Engineer: The target is a Streptomyces protein containing a bifunctional DNA primase/polymerase N-terminal domain: MALQDVLVHTRHERQLAVSHWLLAAAQDMKEARKEWAVGGIALLRCGGIFSAIRVPAEVVHAAAGTEELHKVNAYLSAALMGGPVFVDVASRRYYVLVPASAAHQDVWKSRLVPEAECLGAGCFLGVPTPSATAPSEARSYWCVPMDSPGELCVPQAVSQLVMTGRYQQAAAERGAGE

The starting design is a 76-residue minibinder: MSFFMFSYESEEDEELERELVEAARIVRRAMNNGEPLTPEEKKLLRKVAEKLAKNPKLRPALIYLYQAIKEVLESQ

Modelled complex:
């Protein structure tokens, strides 16, 4: 018996556990699984077990300093310490998963970070199947997959990412004499 | 103010990119689970922290990771 067969933390096992955790946000788990199977995207509720911060691609790419997908994904992984992020290519928006309580924080309510929006209670989010970790025909994929059930990004890291992107955008527009 | 940049292209930048991603994974594991670092993991985190400390463009862009690395190393 190969040693890797006795490890309960295989990539496949973690993806199944992540799928199960995410489905707790579905109105109907069977329908969400079907949505994943048919179109790769399931509609999940925000505000219960997670919230999402929606960030324009322009801000993310400015923060990363590149539009090359693998480099953007590496930047996101580093800046958010491996927390889960997916991109909707069609809408050009990144969705950063955060604790549900993030929607109640003043920084997201008061629009102190005006180009990012926190999607909390009352919002629904099209979430790609956990195995969608590269561009495909589906409109969304995980730039940084959720490694274990319930691993979420720290909201302060997201606000730092957005401020970095805004700073870079402002600097590029001014042609600043650095 | 924070600056970014994974836009610089070189073999050394590609190595740093891989190290940053791995360091983020290690730090997250340590912070979430409280698991002790292996000697090899400690060496990588120290190496990455030193590289970030010396890079005035990259350190601000990854300030949260940089601070987390230092905190984890100090708790060991």
């Amino acid at each position: 018996m190969a040693l890797q067969d006795v490890l309960v933390h295989t990539r496949h096992e973690r993806q199944l556990a992540v799928s199960h955790w995410l489905l707790a946000a579905a109105q109907d788990m069977k329908e969400a699984r079907k949505e994943w199977a048919v179109g790769g995207i399931a509609l999940l509720r925000c505000g219960g077990i997670f919230s999402a911060i929606r960030v324009p691609a322009e801000v993310v790419h400015a923060a990363a300093g590149t539009e090359e997908l693998h480099k953007v994904n590496a930047y996101l992984s580093a800046a958010l310490m491996g927390g889960p992020v997916f991109v909707d290519v069609a809408s050009r928006r990144y969705y950063v998963l955060v604790p549900a309580s993030a929607a109640h924080q003043d920084v997201w309510k008061s629009r102190l970070v005006p180009e990012a929006e926190c999607l909390g209670a009352g919002c629904f989010l099209g979430v790609p199947t956990p195995s969608a970790t590269a561009p495909s025909e589906a409109r969304s994929y995980w730039c940084v997959p959720m490694d274990s059930p319930g691993e979420l990004c720290v909201p302060q890291a997201v606000s730092q990412l957005v401020m970095t992107g805004r700073y870079q955008q402002a600097a590029a527009e001014r042609g600043a004499g650095e | 103010m924070s600056f970014f940049m994974f836009s610089y292209e070189s073999e050394e930048d590609e190595e740093l990119e891989r190290e940053l991603v791995e360091a983020a994974r290690i730090v997250r594991r340590a912070m979430n689970n409280g698991e002790p670092l292996t000697p090899e993991e400690k060496k990588l985190l120290r190496k990455v922290a030193e590289k970030l400390a010396k890079n005035p463009k990259l350190r601000p862009a990854l300030i949260y990771l940089y601070q987390a690395i230092k905190e984890v190393l100090e708790s060991q």

How does it sit?

Analyst: Binder helices 1 and 3 cover the target stretch from Ala74 to Met81. Binder Arg28 forms a salt bridge with target Glu151, while binder Ile63 and Tyr64 rest on the helix carrying target Gln156 and Gln160. All structures, gains, losses and neutral effects described here are computed estimates, not measurements.

Engineer: Is changing binder alanine 24 to valine and arginine 28 to valine predicted to strengthen or weaken binding?

Analyst: To weaken it greatly, with no reliable pose. In the parent sequence, the best so far, both residues touch target Met81. Valine cannot reproduce Arg28's salt bridge or its hydrogen bonds to the target backbone, and may crowd position 24.

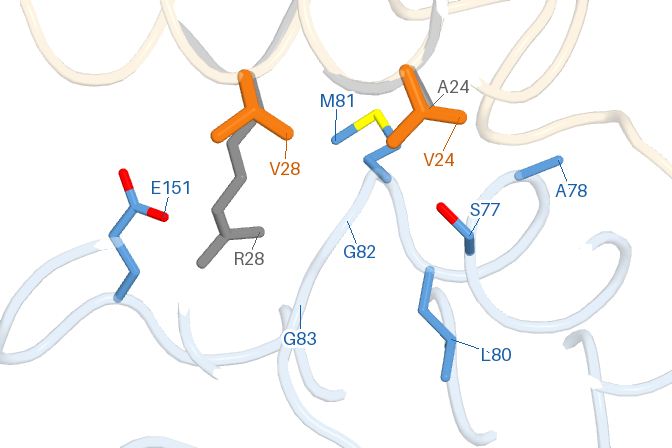
Substitutions arginine 28 to valine and alanine 24 to valine, overlaid on the parent pose, with old side chains gray, new ones orange, and target residues including Met81 and Glu151 blue. Each close-up shows one of several predicted models, with close polar atoms joined by dashes; the description keeps to bonds found in a majority of the models.

Engineer: Are valine 21 to isoleucine and valine 27 to leucine expected to increase affinity?

Analyst: No, little change is expected, so neither is kept. Position 21 retains target Ala74 but loses Ser77, while binder Leu27 makes fuller contact with target Met81, perhaps an even trade.

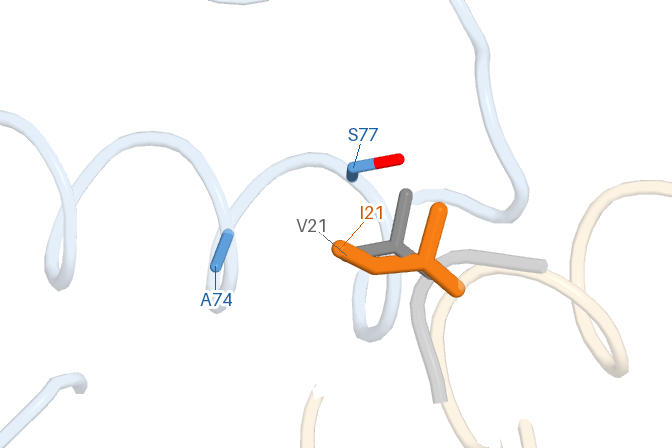
Valine 21 to isoleucine, beside target Ala74 and Ser77.

Engineer: Is serine 7 to leucine better, worse or the same as the parent sequence?

Analyst: About the same in prediction, and it is dropped. The loop serine only grazes target Gly65, and leucine finds no lasting partner. Binder Phe6 also leaves target Tyr75.

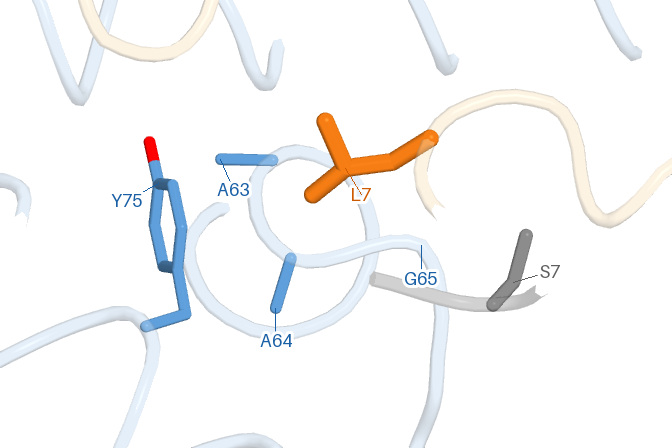
Serine 7 to leucine near target Gly65 and Tyr75, with the old binder overlaid on the new pose.

Engineer: Does phenylalanine 4 to glutamine strengthen or weaken predicted binding?

Analyst: Neither, so the parent sequence stays. The ring's contacts with target Gly65 and Gln168 disappear without replacement, suggesting they contribute little.

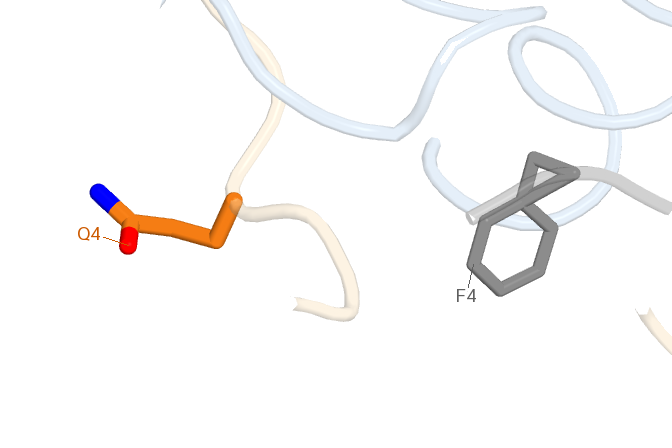
Phenylalanine 4 to glutamine, with the old binder overlaid on the new pose.

Engineer: Should glutamate 9 to aspartate with alanine 24 to asparagine increase affinity?

Analyst: No, a large decrease is expected, and the binder's placement becomes uncertain. Binder Glu9 only brushes target Lys71, whereas binder Ala24 sits against target Met81. A larger, polar group probably fits poorly there, though this design does not isolate it.

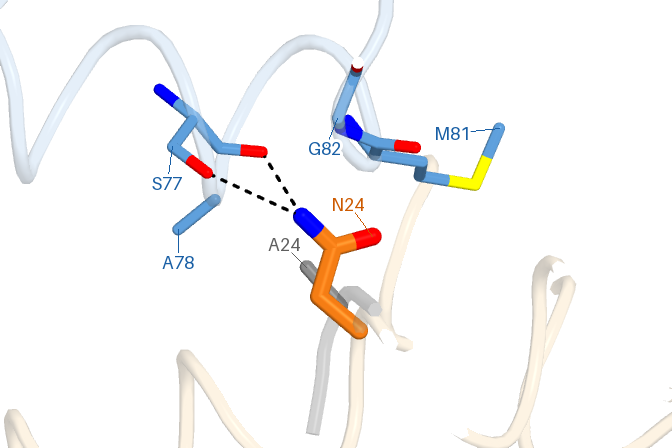
Alanine 24 to asparagine, beside target Ala78 and Met81.

Engineer: How does phenylalanine 3 to isoleucine with proline 60 to phenylalanine compare?

Analyst: It is predicted to bind better, and both carry forward. Proline scarcely reaches target Thr164, but the new ring lies against both Thr164 and Tyr167. Binder Ile3 only skims target Gly65 to Glu67, so aromatic packing is the likelier explanation.

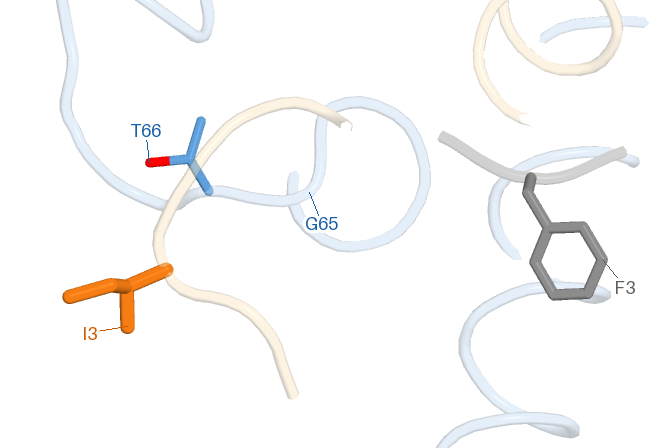
Phenylalanine 3 to isoleucine near target Gly65 and Thr66, with the old binder overlaid on the new pose.

Engineer: Do glutamate 17 to valine and methionine 31 to glutamine strengthen or weaken binding?

Analyst: They are predicted to weaken it sharply. Position 17 loosens against target Ala74, while position 31 stays marginal at target Met81. Binder Ala24 loses target Ala78, and binder Phe60 trades its ring contacts for a backbone hydrogen bond to target Gln160, suggesting the binder shifts.

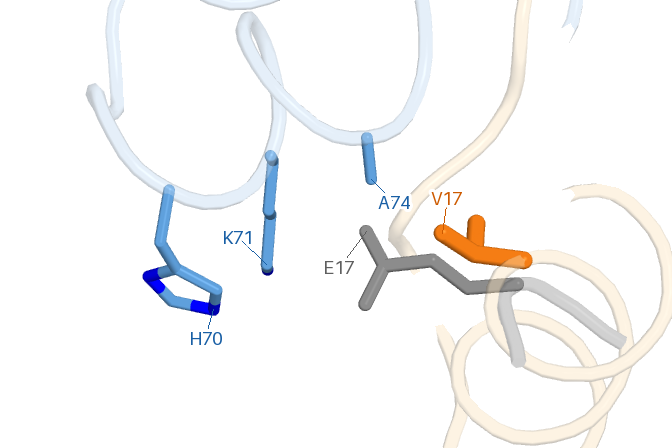
Glutamate 17 to valine, beside target His70, Lys71 and Ala74.

Engineer: Is affinity expected to rise with phenylalanine 6 to tyrosine, valine 21 to isoleucine and alanine 24 to isoleucine?

Analyst: No, a steep fall is expected, without a dependable pose. Binder Phe6 is now peripheral and Ile21 is tolerated in an earlier design. That points to position 24, where isoleucine may be too bulky for target Ala78 and Met81.

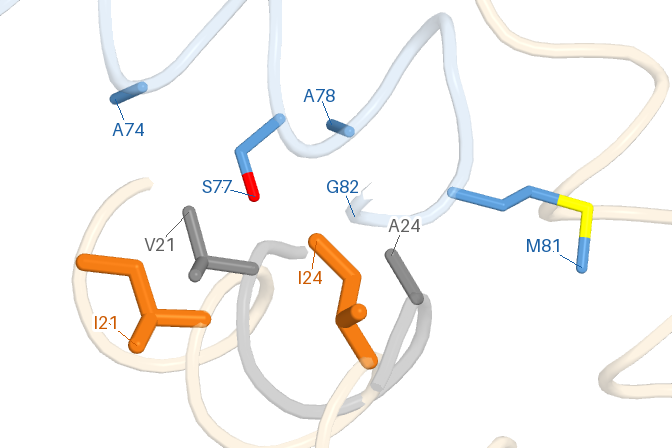
Alanine 24 to isoleucine and valine 21 to isoleucine, near target Ala74, Ala78 and Met81.

Engineer: Is arginine 28 to tyrosine with phenylalanine 60 to leucine better, worse or the same?

Analyst: Far worse in prediction, with no settled placement. Tyrosine lacks the charge to pair with target Glu151, and leucine removes the ring facing target Tyr167. Either loss could matter.

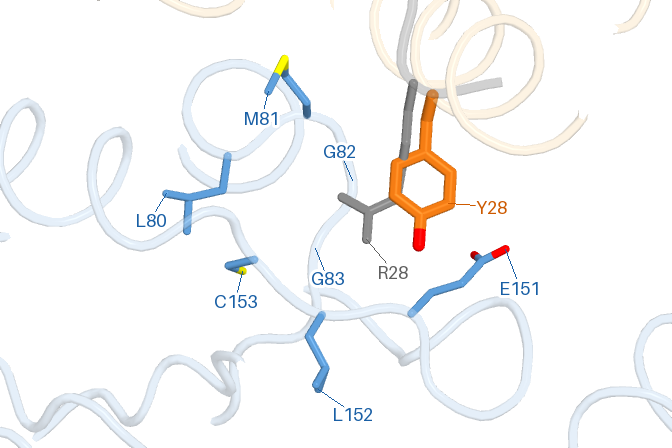
Arginine 28 to tyrosine, near target Met81, Glu151 and Leu152.

Engineer: Is alanine 61 to arginine predicted to strengthen or weaken binding?

Analyst: To strengthen it, and it joins the parent sequence. The backbone hydrogen bond to target Tyr75 remains, while the long side chain hydrogen-bonds to the backbone of target Ala62 and Ala63 and lies against Ala64 and Gln168. Arginine's donors suit backbone carbonyls, plausibly explaining the gain. Binder Glu17 also gains a salt bridge to target Lys71.

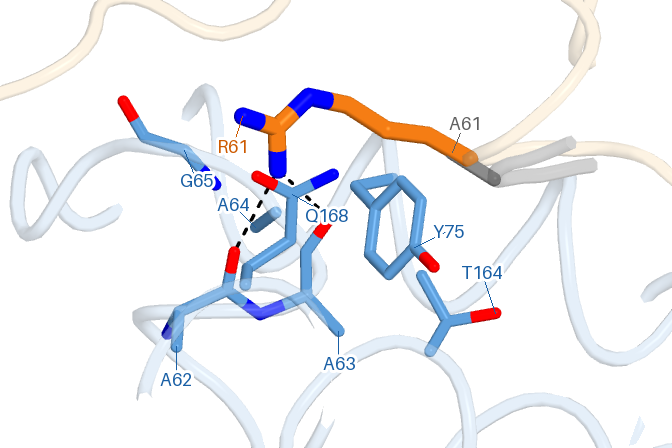
Alanine 61 to arginine, among target Ala62, Ala63, Tyr75 and Gln168.

Engineer: Should phenylalanine 4 to methionine and phenylalanine 60 to tyrosine raise affinity?

Analyst: No real change is expected, and neither is retained. Position 4 lets go of target Thr66 and Tyr75, again seeming dispensable. Tyrosine preserves the packing on target Thr164 and Tyr167, so either ring appears to serve.

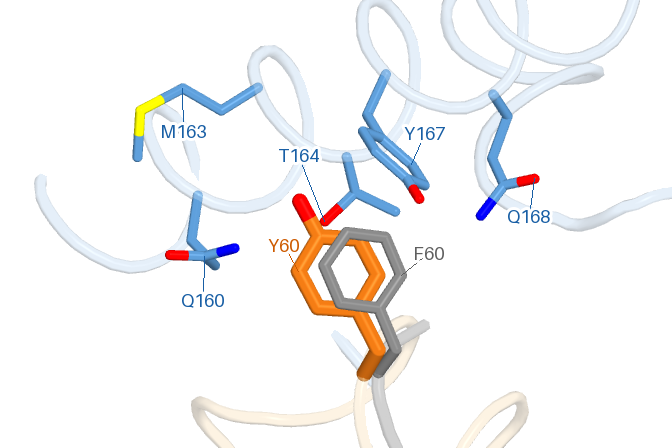
Phenylalanine 60 to tyrosine, beside target Thr164 and Tyr167.

Engineer: How does phenylalanine 6 to histidine with glutamate 17 to arginine compare?

Analyst: Predicted binding is better, and both are kept. Position 6 loses a faint contact with target Lys71. Binder Arg17 lies along target Lys71 and Ala74, replacing a salt bridge with neighboring like charges, and binder Glu14 gains a hydrogen bond to target His70. The new contacts may outweigh the repulsion, but they do not clearly explain the result.

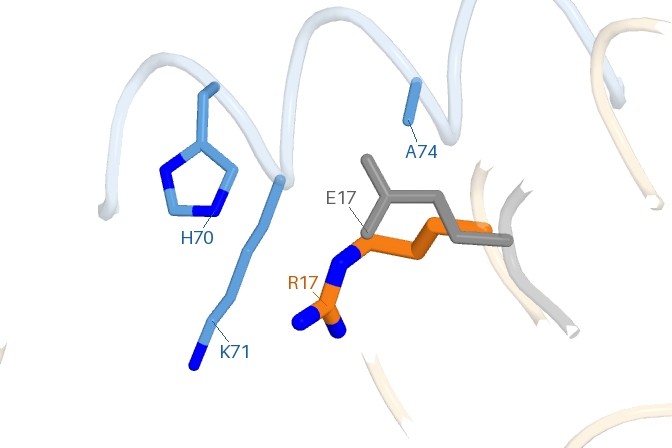
Glutamate 17 to arginine, beside target His70, Lys71 and Ala74.

Engineer: Do arginine 61 to tyrosine and leucine 65 to tyrosine strengthen or weaken binding?

Analyst: They are predicted to weaken it severely, leaving no trustworthy pose. Tyrosine probably cannot match arginine's hydrogen bonds, and a ring at position 65 may crowd target Ala78 and Met81, where leucine fits.

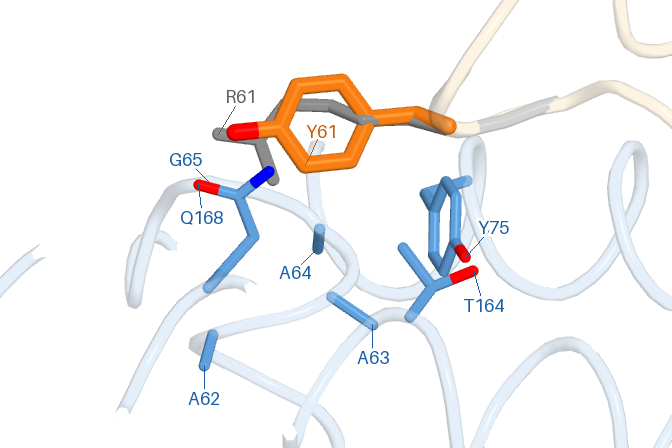
Arginine 61 to tyrosine, near target Ala62, Ala63 and Gln168.

Engineer: Are leucine 62 to arginine and alanine 68 to glutamate expected to increase affinity?

Analyst: No, a large decrease is expected, and the pose is unresolved. Binder Leu62 nestles against target Tyr75, Ala78 and Ala79, a largely nonpolar patch likely to resist charge. Position 68 only grazes target Met81, though glutamate could contribute.

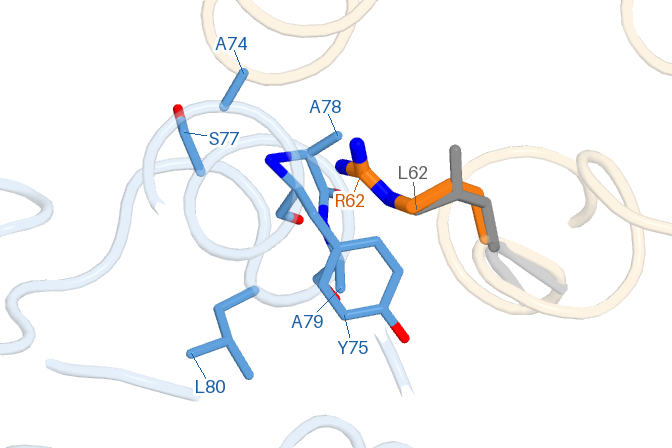
Leucine 62 to arginine, overlaid on the parent pose near target Tyr75, Ala78 and Ala79.

Engineer: Is leucine 62 to aspartate alone better, worse or the same?

Analyst: Far worse by prediction, again without a credible pose. This isolates position 62. Designs with either charge there fare badly, suggesting that the patch needs hydrophobic cover.

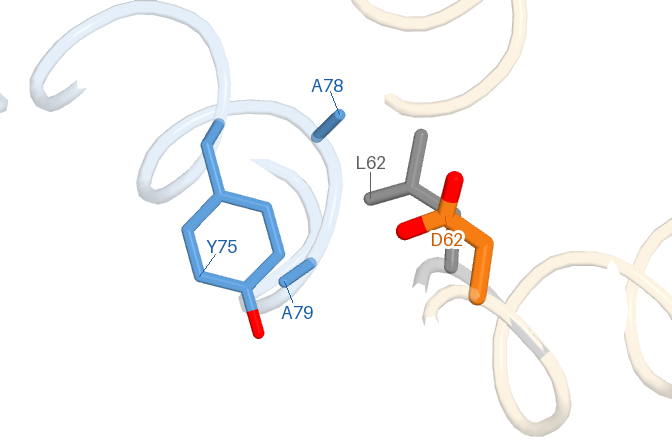
Leucine 62 to aspartate, beside target Tyr75, Ala78 and Ala79.

Engineer: Do tyrosine 8 to glycine, alanine 24 to glycine and alanine 53 to glutamate strengthen or weaken binding?

Analyst: They are predicted to strengthen it, and all carry forward. Positions 8 and 53 have no stable target contact before or after. Binder Gly24 leaves target Ala78 and only brushes Met81. Binder Glu14 and Leu65 lose target His70 and Met81, respectively. The contacts do not explain this gain.

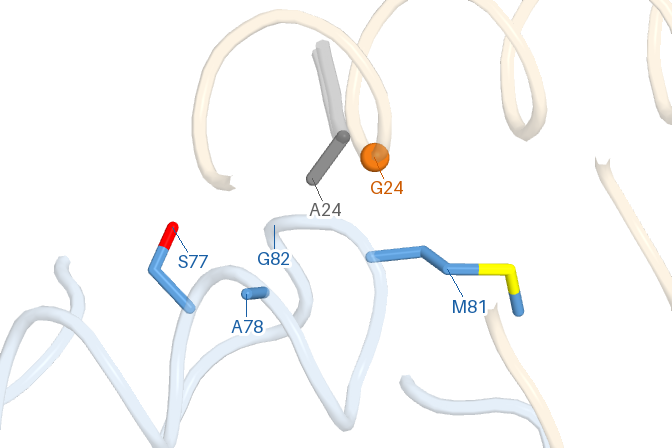
Alanine 24 to glycine, beside target Ala78 and Met81.

Engineer: Should isoleucine 3 to asparagine and asparagine 32 to phenylalanine increase affinity?

Analyst: No, it is expected to stay about level, so the parent sequence stands. Neither position engages the target steadily in either form, and binder Arg61 loses its hydrogen bond to target Gln168 at no evident cost.

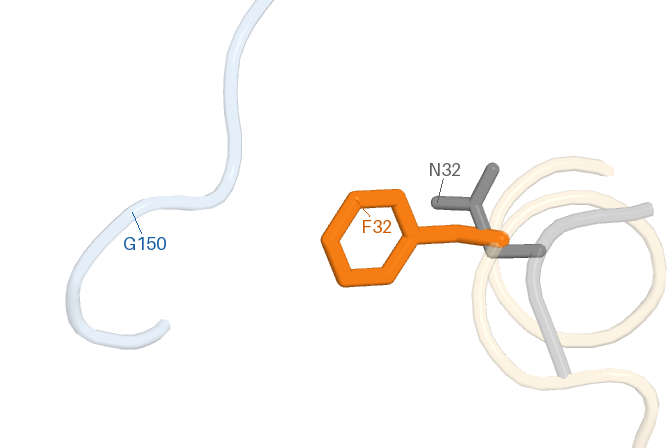
Asparagine 32 to phenylalanine, near target Gly150.

Engineer: How does the design with histidine 6 to tryptophan, asparagine 32 to phenylalanine and alanine 68 to lysine compare?

Analyst: Predicted binding is about the same, and it is not adopted. Tryptophan gains packing on target Lys71, Ala74 and Tyr75 and a hydrogen bond to the Lys71 backbone. The new lysine meets target Met81, and phenylalanine grazes target Leu152. Losses may offset this: binder Arg17 leaves target Ala74, and binder Arg28 and Arg61 lose hydrogen bonds to target Gly82 and Gln168.

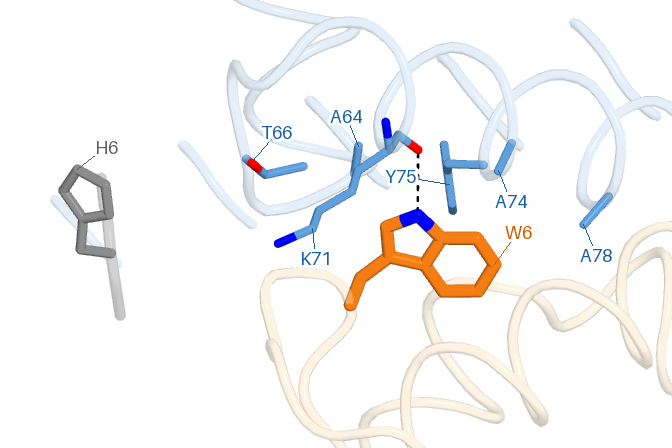
Histidine 6 to tryptophan near target Lys71, Ala74 and Tyr75, with the old binder overlaid on the new pose.

Engineer: Which design is best overall?

Analyst: The one carrying Ile3, His6, Gly8, Arg17, Gly24, Glu53, Phe60 and Arg61. It is predicted to bind far better than the start, with a confidently modelled interface: MSIFMHSGESEEDEELRRELVEAGRIVRRAMNNGEPLTPEEKKLLRKVAEKLEKNPKLRFRLIYLYQAIKEVLESQ

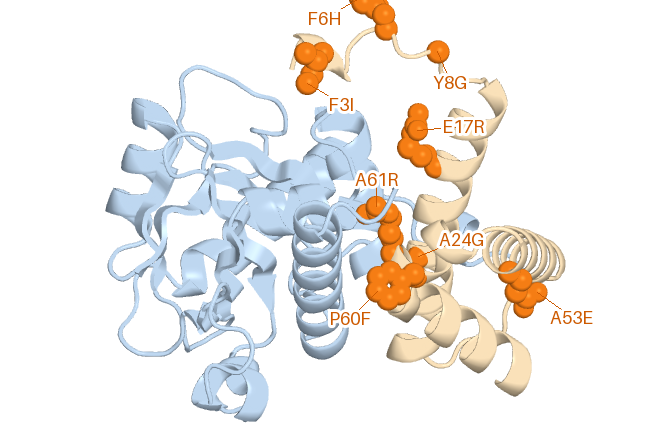
The final complex, with the target pale blue, the binder pale orange and side chains that differ from the start as orange spheres.

Engineer: What does this target want from a binder?

Analyst: The predictions favor a hydrophobic center, with binder Val21, Leu62, Tyr64 and Leu65 covering the target from Ala74 to Met81. Around it, they favor arginine at binder position 28 for target Glu151 and nearby backbone, arginine at 61 for the backbone of target Ala62 and Ala63, and an aromatic ring at 60 for target Thr164 and Tyr167. Arginine at binder position 17 and alanine or glycine at 24 also look suitable, though the evidence at 17, 24, 28 and 60 comes only from combined substitutions. The predictions disfavor charge at 62, designs that enlarge 24 and designs that remove Arg28 or Arg61, and they show little reward for extra contacts from the binder's N-terminal loop.